Designing a nanobody against a Cupriavidus response regulator

The target is a response regulator transcription factor from Cupriavidus, possibly just one domain of it. The site is a largely nonpolar stretch of helical surface bordered by loops.

Target sequence: MPNPSTLVPLISVVEDDPGVRTALGGLIRSLRLPVALYATPRAFLQSAKLAATTCLIADIELPLMSGFALYASLLAAGYRMPVIFMTAAADDACREQAALLHAAALLEKPFLPSAMVGAIEHALAISPS

Starting nanobody: QVQLVESGGGLVQAGGSLRLSCAASGFTHDAYTVYWYRQAPGKEREWVAAILLIIGSTRYADSVKGRFTISRDNAKNTVYLQMNSLKPEDTAVYYCNVKDILSGRSSKTYWGQGTQVTVSA

Structure prediction before any mutation:
């Protein structure tokens, strides 16, 4: 029987805009959750903290590799942490792709901090233990 | 390069069933989405169903939900569209389409030649 008392969720954020990235870091720390911030998908994929991530927050509009492609590559590698996507424009194609990837949430920018907090709470509730 | 071959179309009476196949070759990874589209004479092409191959998740257009099922054969890279309770308004050329999610912003998409489905009253 595993002992669940020692696990602390790690939130990883992939966002290329430094202002948005910093604001998300502050928000997540205010929830007393550990957070790791990344400017690029490559930085996250190469991070020693990748396997410890219990929830990913990713901007869809990232240079060179979309947030969708990032998460699809994680699924192909056997990872199953929930993802929260952020986007500047949530059209029907975007919502369809997020649904196919089983995203925990899709948030259109600008979003209220409470919307992100709710998305994080939902994602952690469905995360594998 | 991805190549797609649809098959299984034909003539069927209303209330009947058909199973379409989309045989794919040239996949280099697991992160493909396979779509079925259809186009009736004089109408725009419309989306019907989708499956994300890596996790098997599916979605359906409202007009076919409960009647059509998309599935796959992992061993053969073949995607199926099981069409039950067919109606004359399902008459169309059915196309399979594949999108490579890992190709980034310039997503590569591949189309088959289509297969005719005709549902008689």
């Amino acid at each position: 029987m595993p002992n669940p008392s020692t696990l602390v969720p790690l939130i990883s954020v992939v966002e290329d805009d430094p202002g948005v990235r910093t604001a998300l870091g502050g928000l997540i720390r205010s929830l007393r959750l550990p957070v790791a911030l990344y400017a690029t998908p490559r930085a996250f994929l190469q991070s020693a903290k990748l396997a410890a991530t219990t929830c990913l927050i990713a901007d869809i509009e990232l240079p060179l590799m979309s947030g969708f492609a990032l998460y699809a590559s994680l699924l192909a590698a056997g990872y199953r942490m929930p993802v929260i996507f952020m986007t500047a424009a949530a059209d029907d194609a975007c919502r369809e792709q997020a649904a196919l990837l089983h995203a925990a949430a899709l948030l259109e920018k600008p979003f209220l901090p409470s919307a992100m907090v709710g998305a994080i709470e939902h994602a952690l509730a469905i995360s594998p233990s | 390069q991805v190549q797609l071959v649809e098959s299984g179309g034909g003539l069927v009476q209303a209330g009947g069933s058909l199973r379409l196949s989309c045989a794919a070759s040239g996949f280099t990874h697991d992160a493909y989405t396979v779509y079925w589209y259809r186009q009736a004479p004089g109408k725009e092409r419309e989306w019907v169903a989708a499956i994300l191959l890596i996790i098997g998740s599916t979605r359906y257009a409202d007009s076919v939900k409960g009647r059509f099922t998309i599935s796959r054969d992992n061993a053969k890279n073949t995607v199926y569209l099981q069409m039950n309770s067919l109606k004359p308004e399902d008459t169309a050329v059915y196309y399979c389409n594949v999108k490579d999610i890992l190709s980034g912003r310039s997503s590569k998409t591949y189309w088959g030649q289509g297969t005719q489905v005709t549902v008689s009253a």

Numbering runs sequentially along each chain, not by an antibody scheme. The nanobody begins with CDR2 against target L75, A76 and A99 through H102, and CDR3 against the helix carrying target F68 and A72. Every substitution is in the binder. All structures and outcomes here are computed predictions, and none comes from an experiment.

1. What does G56->A do in CDR2, where the glycine has no lasting contact with the target? Result: The calculation favors it, and it is carried forward. A56 makes no steady contact either, but neighboring binder S57 gains a hydrogen bond to target H102. Alanine may restrict the loop's flexibility and help position that serine.

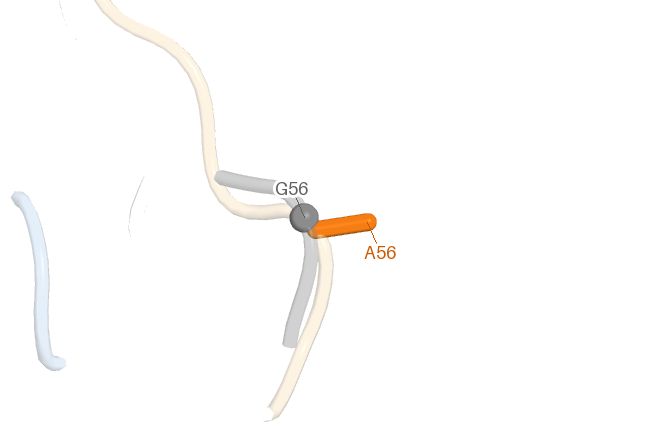
G56->A, with no target residue near enough to draw; close-ups show the old side chain in gray, the new in orange and target residues in blue. Each close-up shows one of several predicted models, with close polar atoms joined by dashes; the text counts only contacts that most of the models share.

2. Binder L53, also in CDR2, has no regular partner on the target. What follows from L53->W? Result: The modelled interface deteriorates. Tryptophan finds no partner, while binder S57 loses its packing against target L100 and binder L102 leaves target A72. The bulky ring may disturb the loops indirectly.

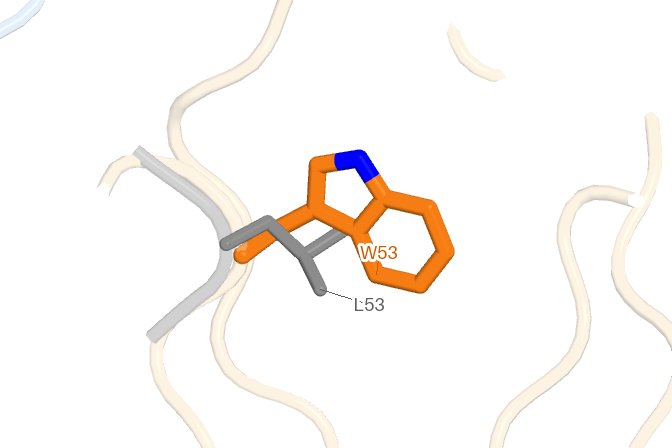
L53->W, with no target residue close enough to show.

3. Binder S57 lies against target L100 and H102, hydrogen bonding to the backbone of the first and also to the second. How does S57->W fare? Result: It is strongly disfavored, and the calculation cannot place the nanobody reliably. Tryptophan removes the hydroxyl and probably overfills a tight space.

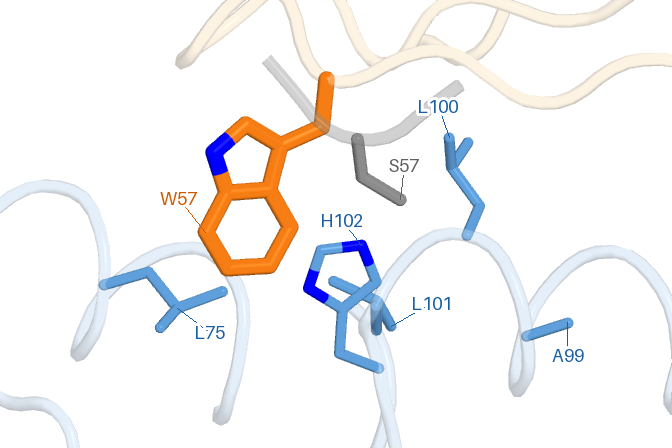
S57->W beside target L75 and A99 through H102.

4. Binder I54 in CDR2 rests on target L75 and A76. What happens with I54->P? Result: The calculation disfavors it. Proline touches target A72 instead. Binder T33 and I101 gain hydrogen bonds to target Q97 and S66, but binder I55 and S57 lose packing against target H102. Isoleucine's shape probably suits this helix better, and proline also constrains the backbone.

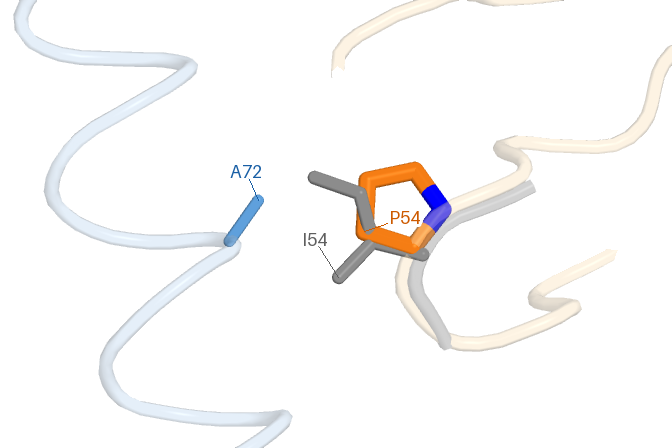
I54->P near target A72, with the old binder laid onto the new pose.

5. In the best design so far, CDR3 residue R105 holds no steady contact. What does R105->I bring? Result: The modelled interface deteriorates, even though isoleucine meets target L62 and P63 and framework W47 reaches target E96. These added contacts do not explain the outcome.

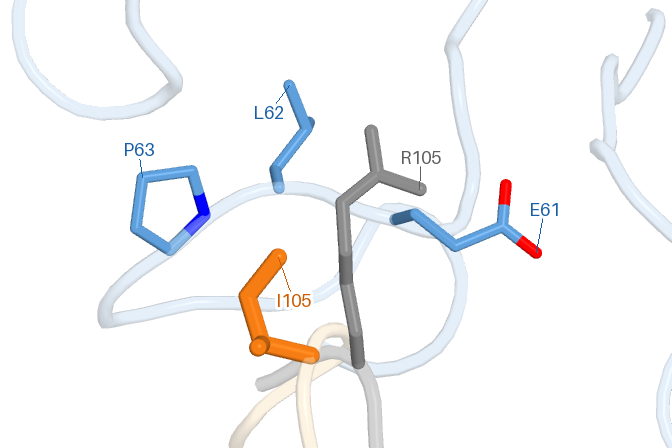
R105->I near target E61, L62 and P63, with the old binder laid onto the new pose.

6. Back at binder I54, which touches target L75 and A76, what is the effect of I54->Y? Result: It is heavily disfavored. The nanobody shifts, with tyrosine lying across target A72, S73 and A76. As with proline, binder T33 gains a bond to target Q97 while packing against target H102 is lost. Both replacements leave target L75, suggesting that neither ring seats CDR2 as isoleucine does.

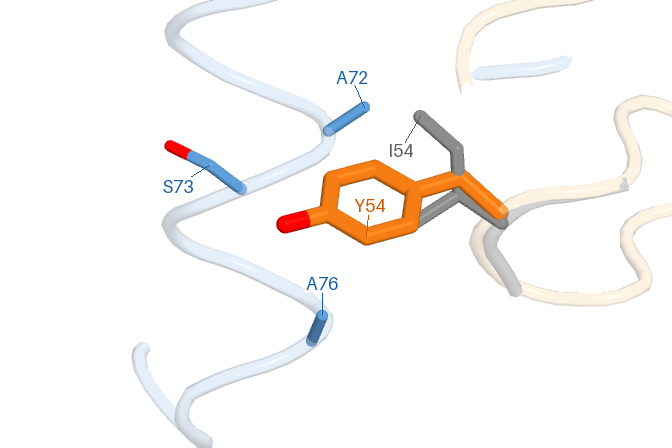
I54->Y beside target A72, S73 and A76, with the old binder laid onto the new pose.

7. Binder I55 in CDR2 sits against target L75 and H102. What comes of I55->V, which removes one carbon? Result: The modelled interface deteriorates sharply, and no dependable arrangement emerges. Valine keeps the branching and nonpolar character, so the missing reach is a likely cause.

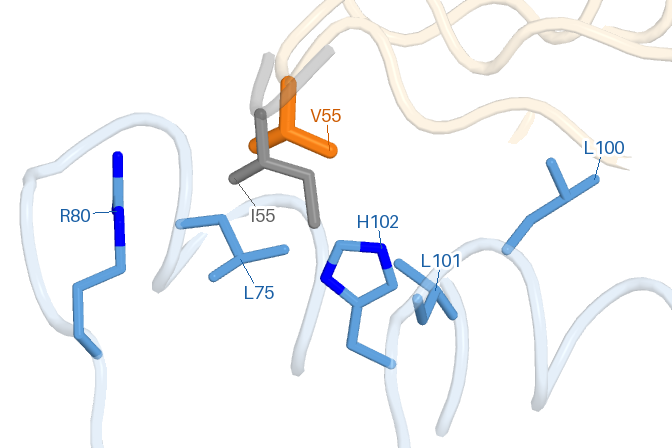
I55->V among target L75, R80, L100, L101 and H102.

8. How does S57->I behave, replacing the serine that hydrogen bonds to target H102 and the L100 backbone? Result: The calculation strongly disfavors it and leaves the docking uncertain. Like tryptophan, isoleucine is larger than serine and lacks its hydroxyl. Either difference could matter, and these trials do not separate them.

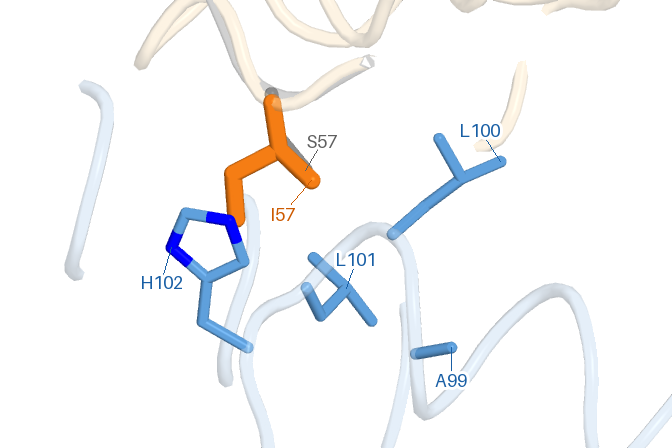
S57->I near target A99 through H102, with the variant laid onto the earlier pose.

9. Binder L52 in CDR2 nestles against target L100 and L101. What does its isomer do in L52->I? Result: The modelled interface deteriorates badly, with no trustworthy placement of the binder. Isoleucine branches closer to the backbone, which may spoil the fit against the two leucines.

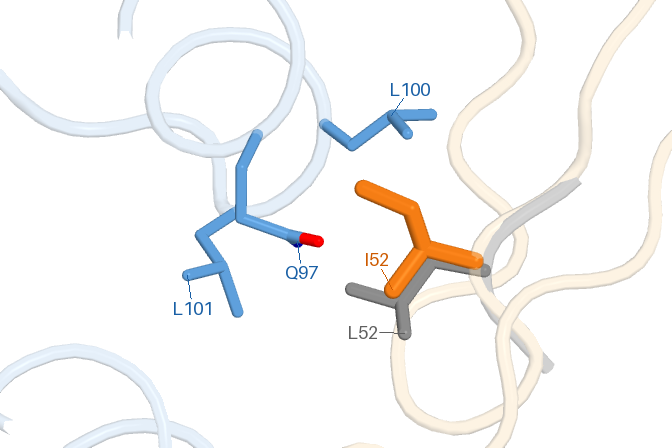
L52->I near target Q97, L100 and L101, with the variant laid onto the earlier pose.

10. In CDR1, binder A31 only grazes target A72. What changes with A31->L? Result: The calculation favors it, and it joins A56 in the best design so far. Leucine reaches target A69. Binder T33 hydrogen bonds to target Q97, W47 meets target E96, and I55 meets target A76, while packing is lost between binder I54 and target L75 and around target H102. Similar rearrangements accompany disfavored trials, so the new nonpolar contact with A69 is the likelier source of the gain.

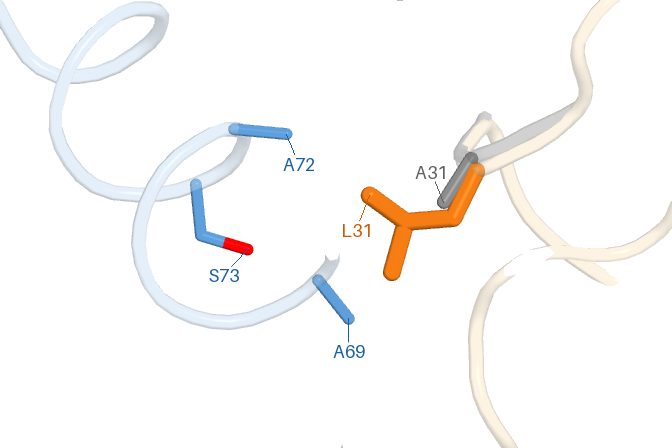
A31->L beside target A69, A72 and S73, with the old binder laid onto the new pose.

11. Binder L52 still contacts target L100 and L101. What about L52->D? Result: It is strongly disfavored, and the prediction settles on no reliable complex. Aspartate presumably offers less nonpolar surface and puts a charge where shedding water is costly.

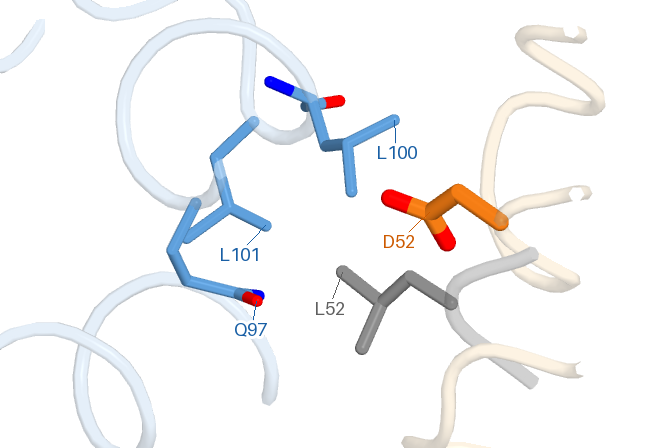
L52->D near target Q97, L100 and L101.

12. Against the same two target leucines, how does L52->Y fare? Result: The modelled interface deteriorates severely, and the binder's position becomes unclear. Tyrosine's broad ring is probably the wrong shape for the space leucine fills.

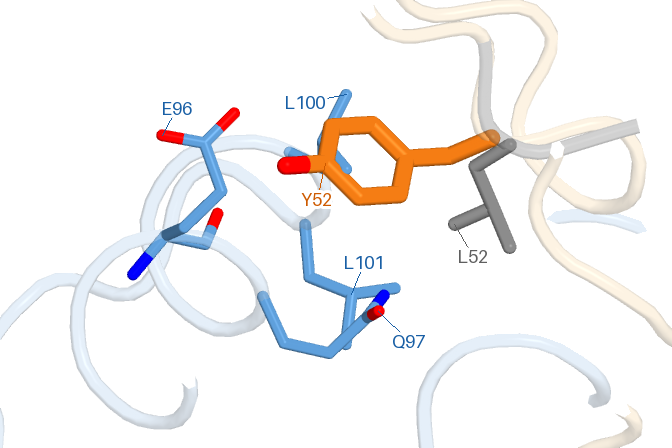
L52->Y near target E96, Q97, L100 and L101, with the variant laid onto the earlier pose.

13. With L31 now present, what does L52->I do to the contact with target L100 and L101? Result: It is disfavored, though less severely than in trial 9. Isoleucine touches both leucines and binder Y35 gains a hydrogen bond to target Q97, but binder S57 loses its packing against target L100. L31 may help hold the complex together, yet leucine's shape still seems the better fit at 52.

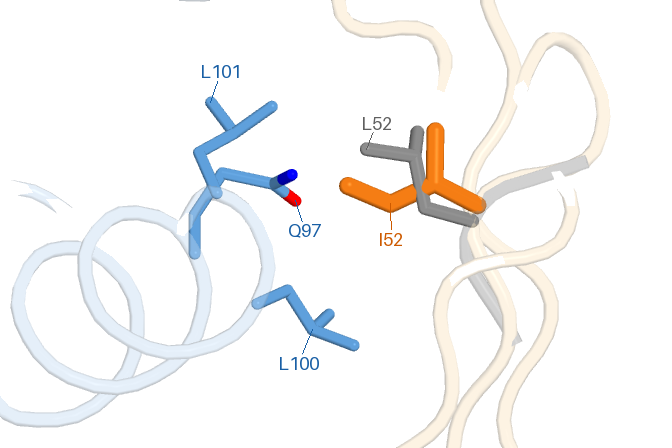
L52->I beside target Q97, L100 and L101.

14. Binder S103 in CDR3 just brushes target S66. What follows from S103->H? Result: The modelled interface is about as good as before, and serine stays. Histidine touches target L64, a loop contact that apparently adds little.

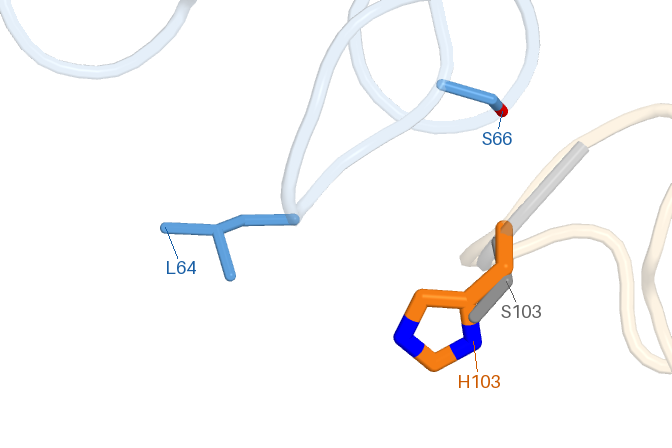
S103->H near target L64 and S66.

15. Binder L31 leans on target A69. How does L31->M compare? Result: The calculation rates the two about equally, so leucine is kept. Methionine keeps the contact with target A69 and adds A72 and S73. A long nonpolar side chain seems sufficient, with no evident reward for wider coverage.

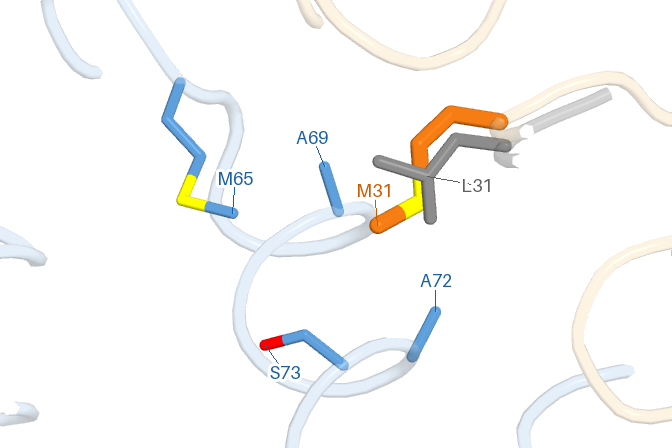
L31->M beside target M65, A69, A72 and S73.

16. Binder G104 in CDR3 makes only glancing contact with target S66. What does G104->T do? Result: The outcome is essentially unchanged, and glycine remains. Threonine reaches target I60, so there appears to be room here but little to gain from this contact.

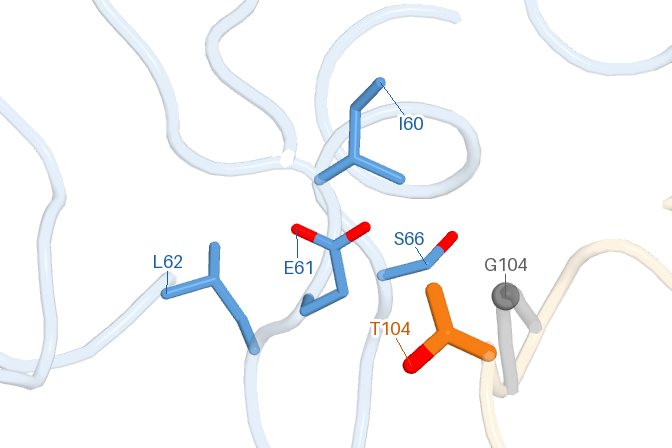
G104->T near target I60, E61, L62 and S66.

17. What happens when L31->V shortens the side chain that touches target A69? Result: The modelled interface deteriorates. The nanobody shifts, and valine meets target A72 and A76 instead. Packing against target H102 returns, but binder T33 loses its bond to target Q97. Valine, like alanine, seems too short to reach target A69 as leucine and methionine do.

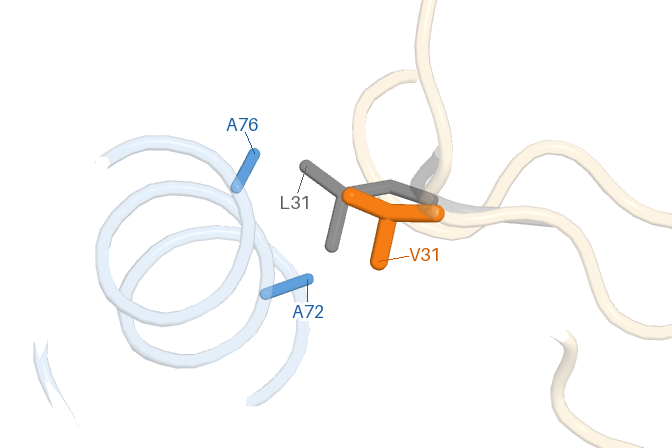
L31->V near target A72 and A76, with the old binder laid onto the new pose.

The best design overall carries A31->L/G56->A. The calculation favors it by a wide margin over the start and predicts its interface with confidence.

Final nanobody: QVQLVESGGGLVQAGGSLRLSCAASGFTHDLYTVYWYRQAPGKEREWVAAILLIIASTRYADSVKGRFTISRDNAKNTVYLQMNSLKPEDTAVYYCNVKDILSGRSSKTYWGQGTQVTVSA

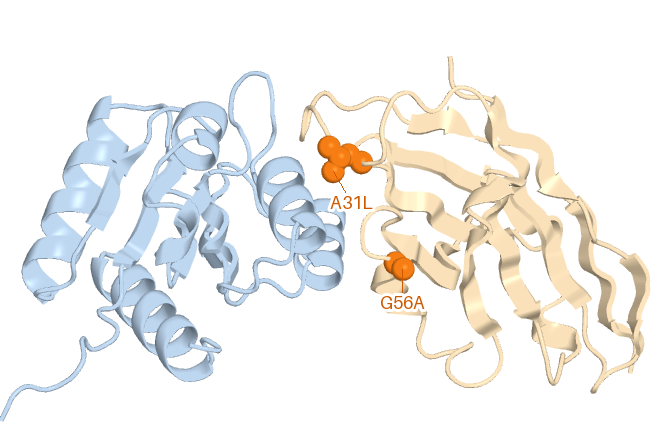
The final complex, with the target pale blue, the binder pale orange and the side chains that differ from the start as orange spheres.

What does this target want from a binder? The predictions favor a closely fitted, mostly nonpolar CDR2: L52 against target L100 and L101, I54 against target A76, and I55 against target L75 and A76. They favor a small serine at 57, hydrogen bonded to the target L100 backbone, and alanine over glycine at 56. In CDR1, they favor leucine or methionine at 31, long enough to reach target A69.

Other parts of the final model go untested by substitution. Binder T33 hydrogen bonds to target Q97, R59 forms a salt bridge with target E96, and W47 and A50 touch target E96 and L100, respectively. Binder I101 and L102 cover target F68 and M65 and use their backbones to hydrogen bond to target S66.

The predictions argue against changing the shape or charge at binder 52, placing rings at 53 or 54, shortening 31 or 55, putting bulky nonpolar groups at 57, and replacing R105 with isoleucine. Extra contacts from 103 and 104 bring no clear predicted benefit, so fit at the center appears to matter more than added contact at the edge.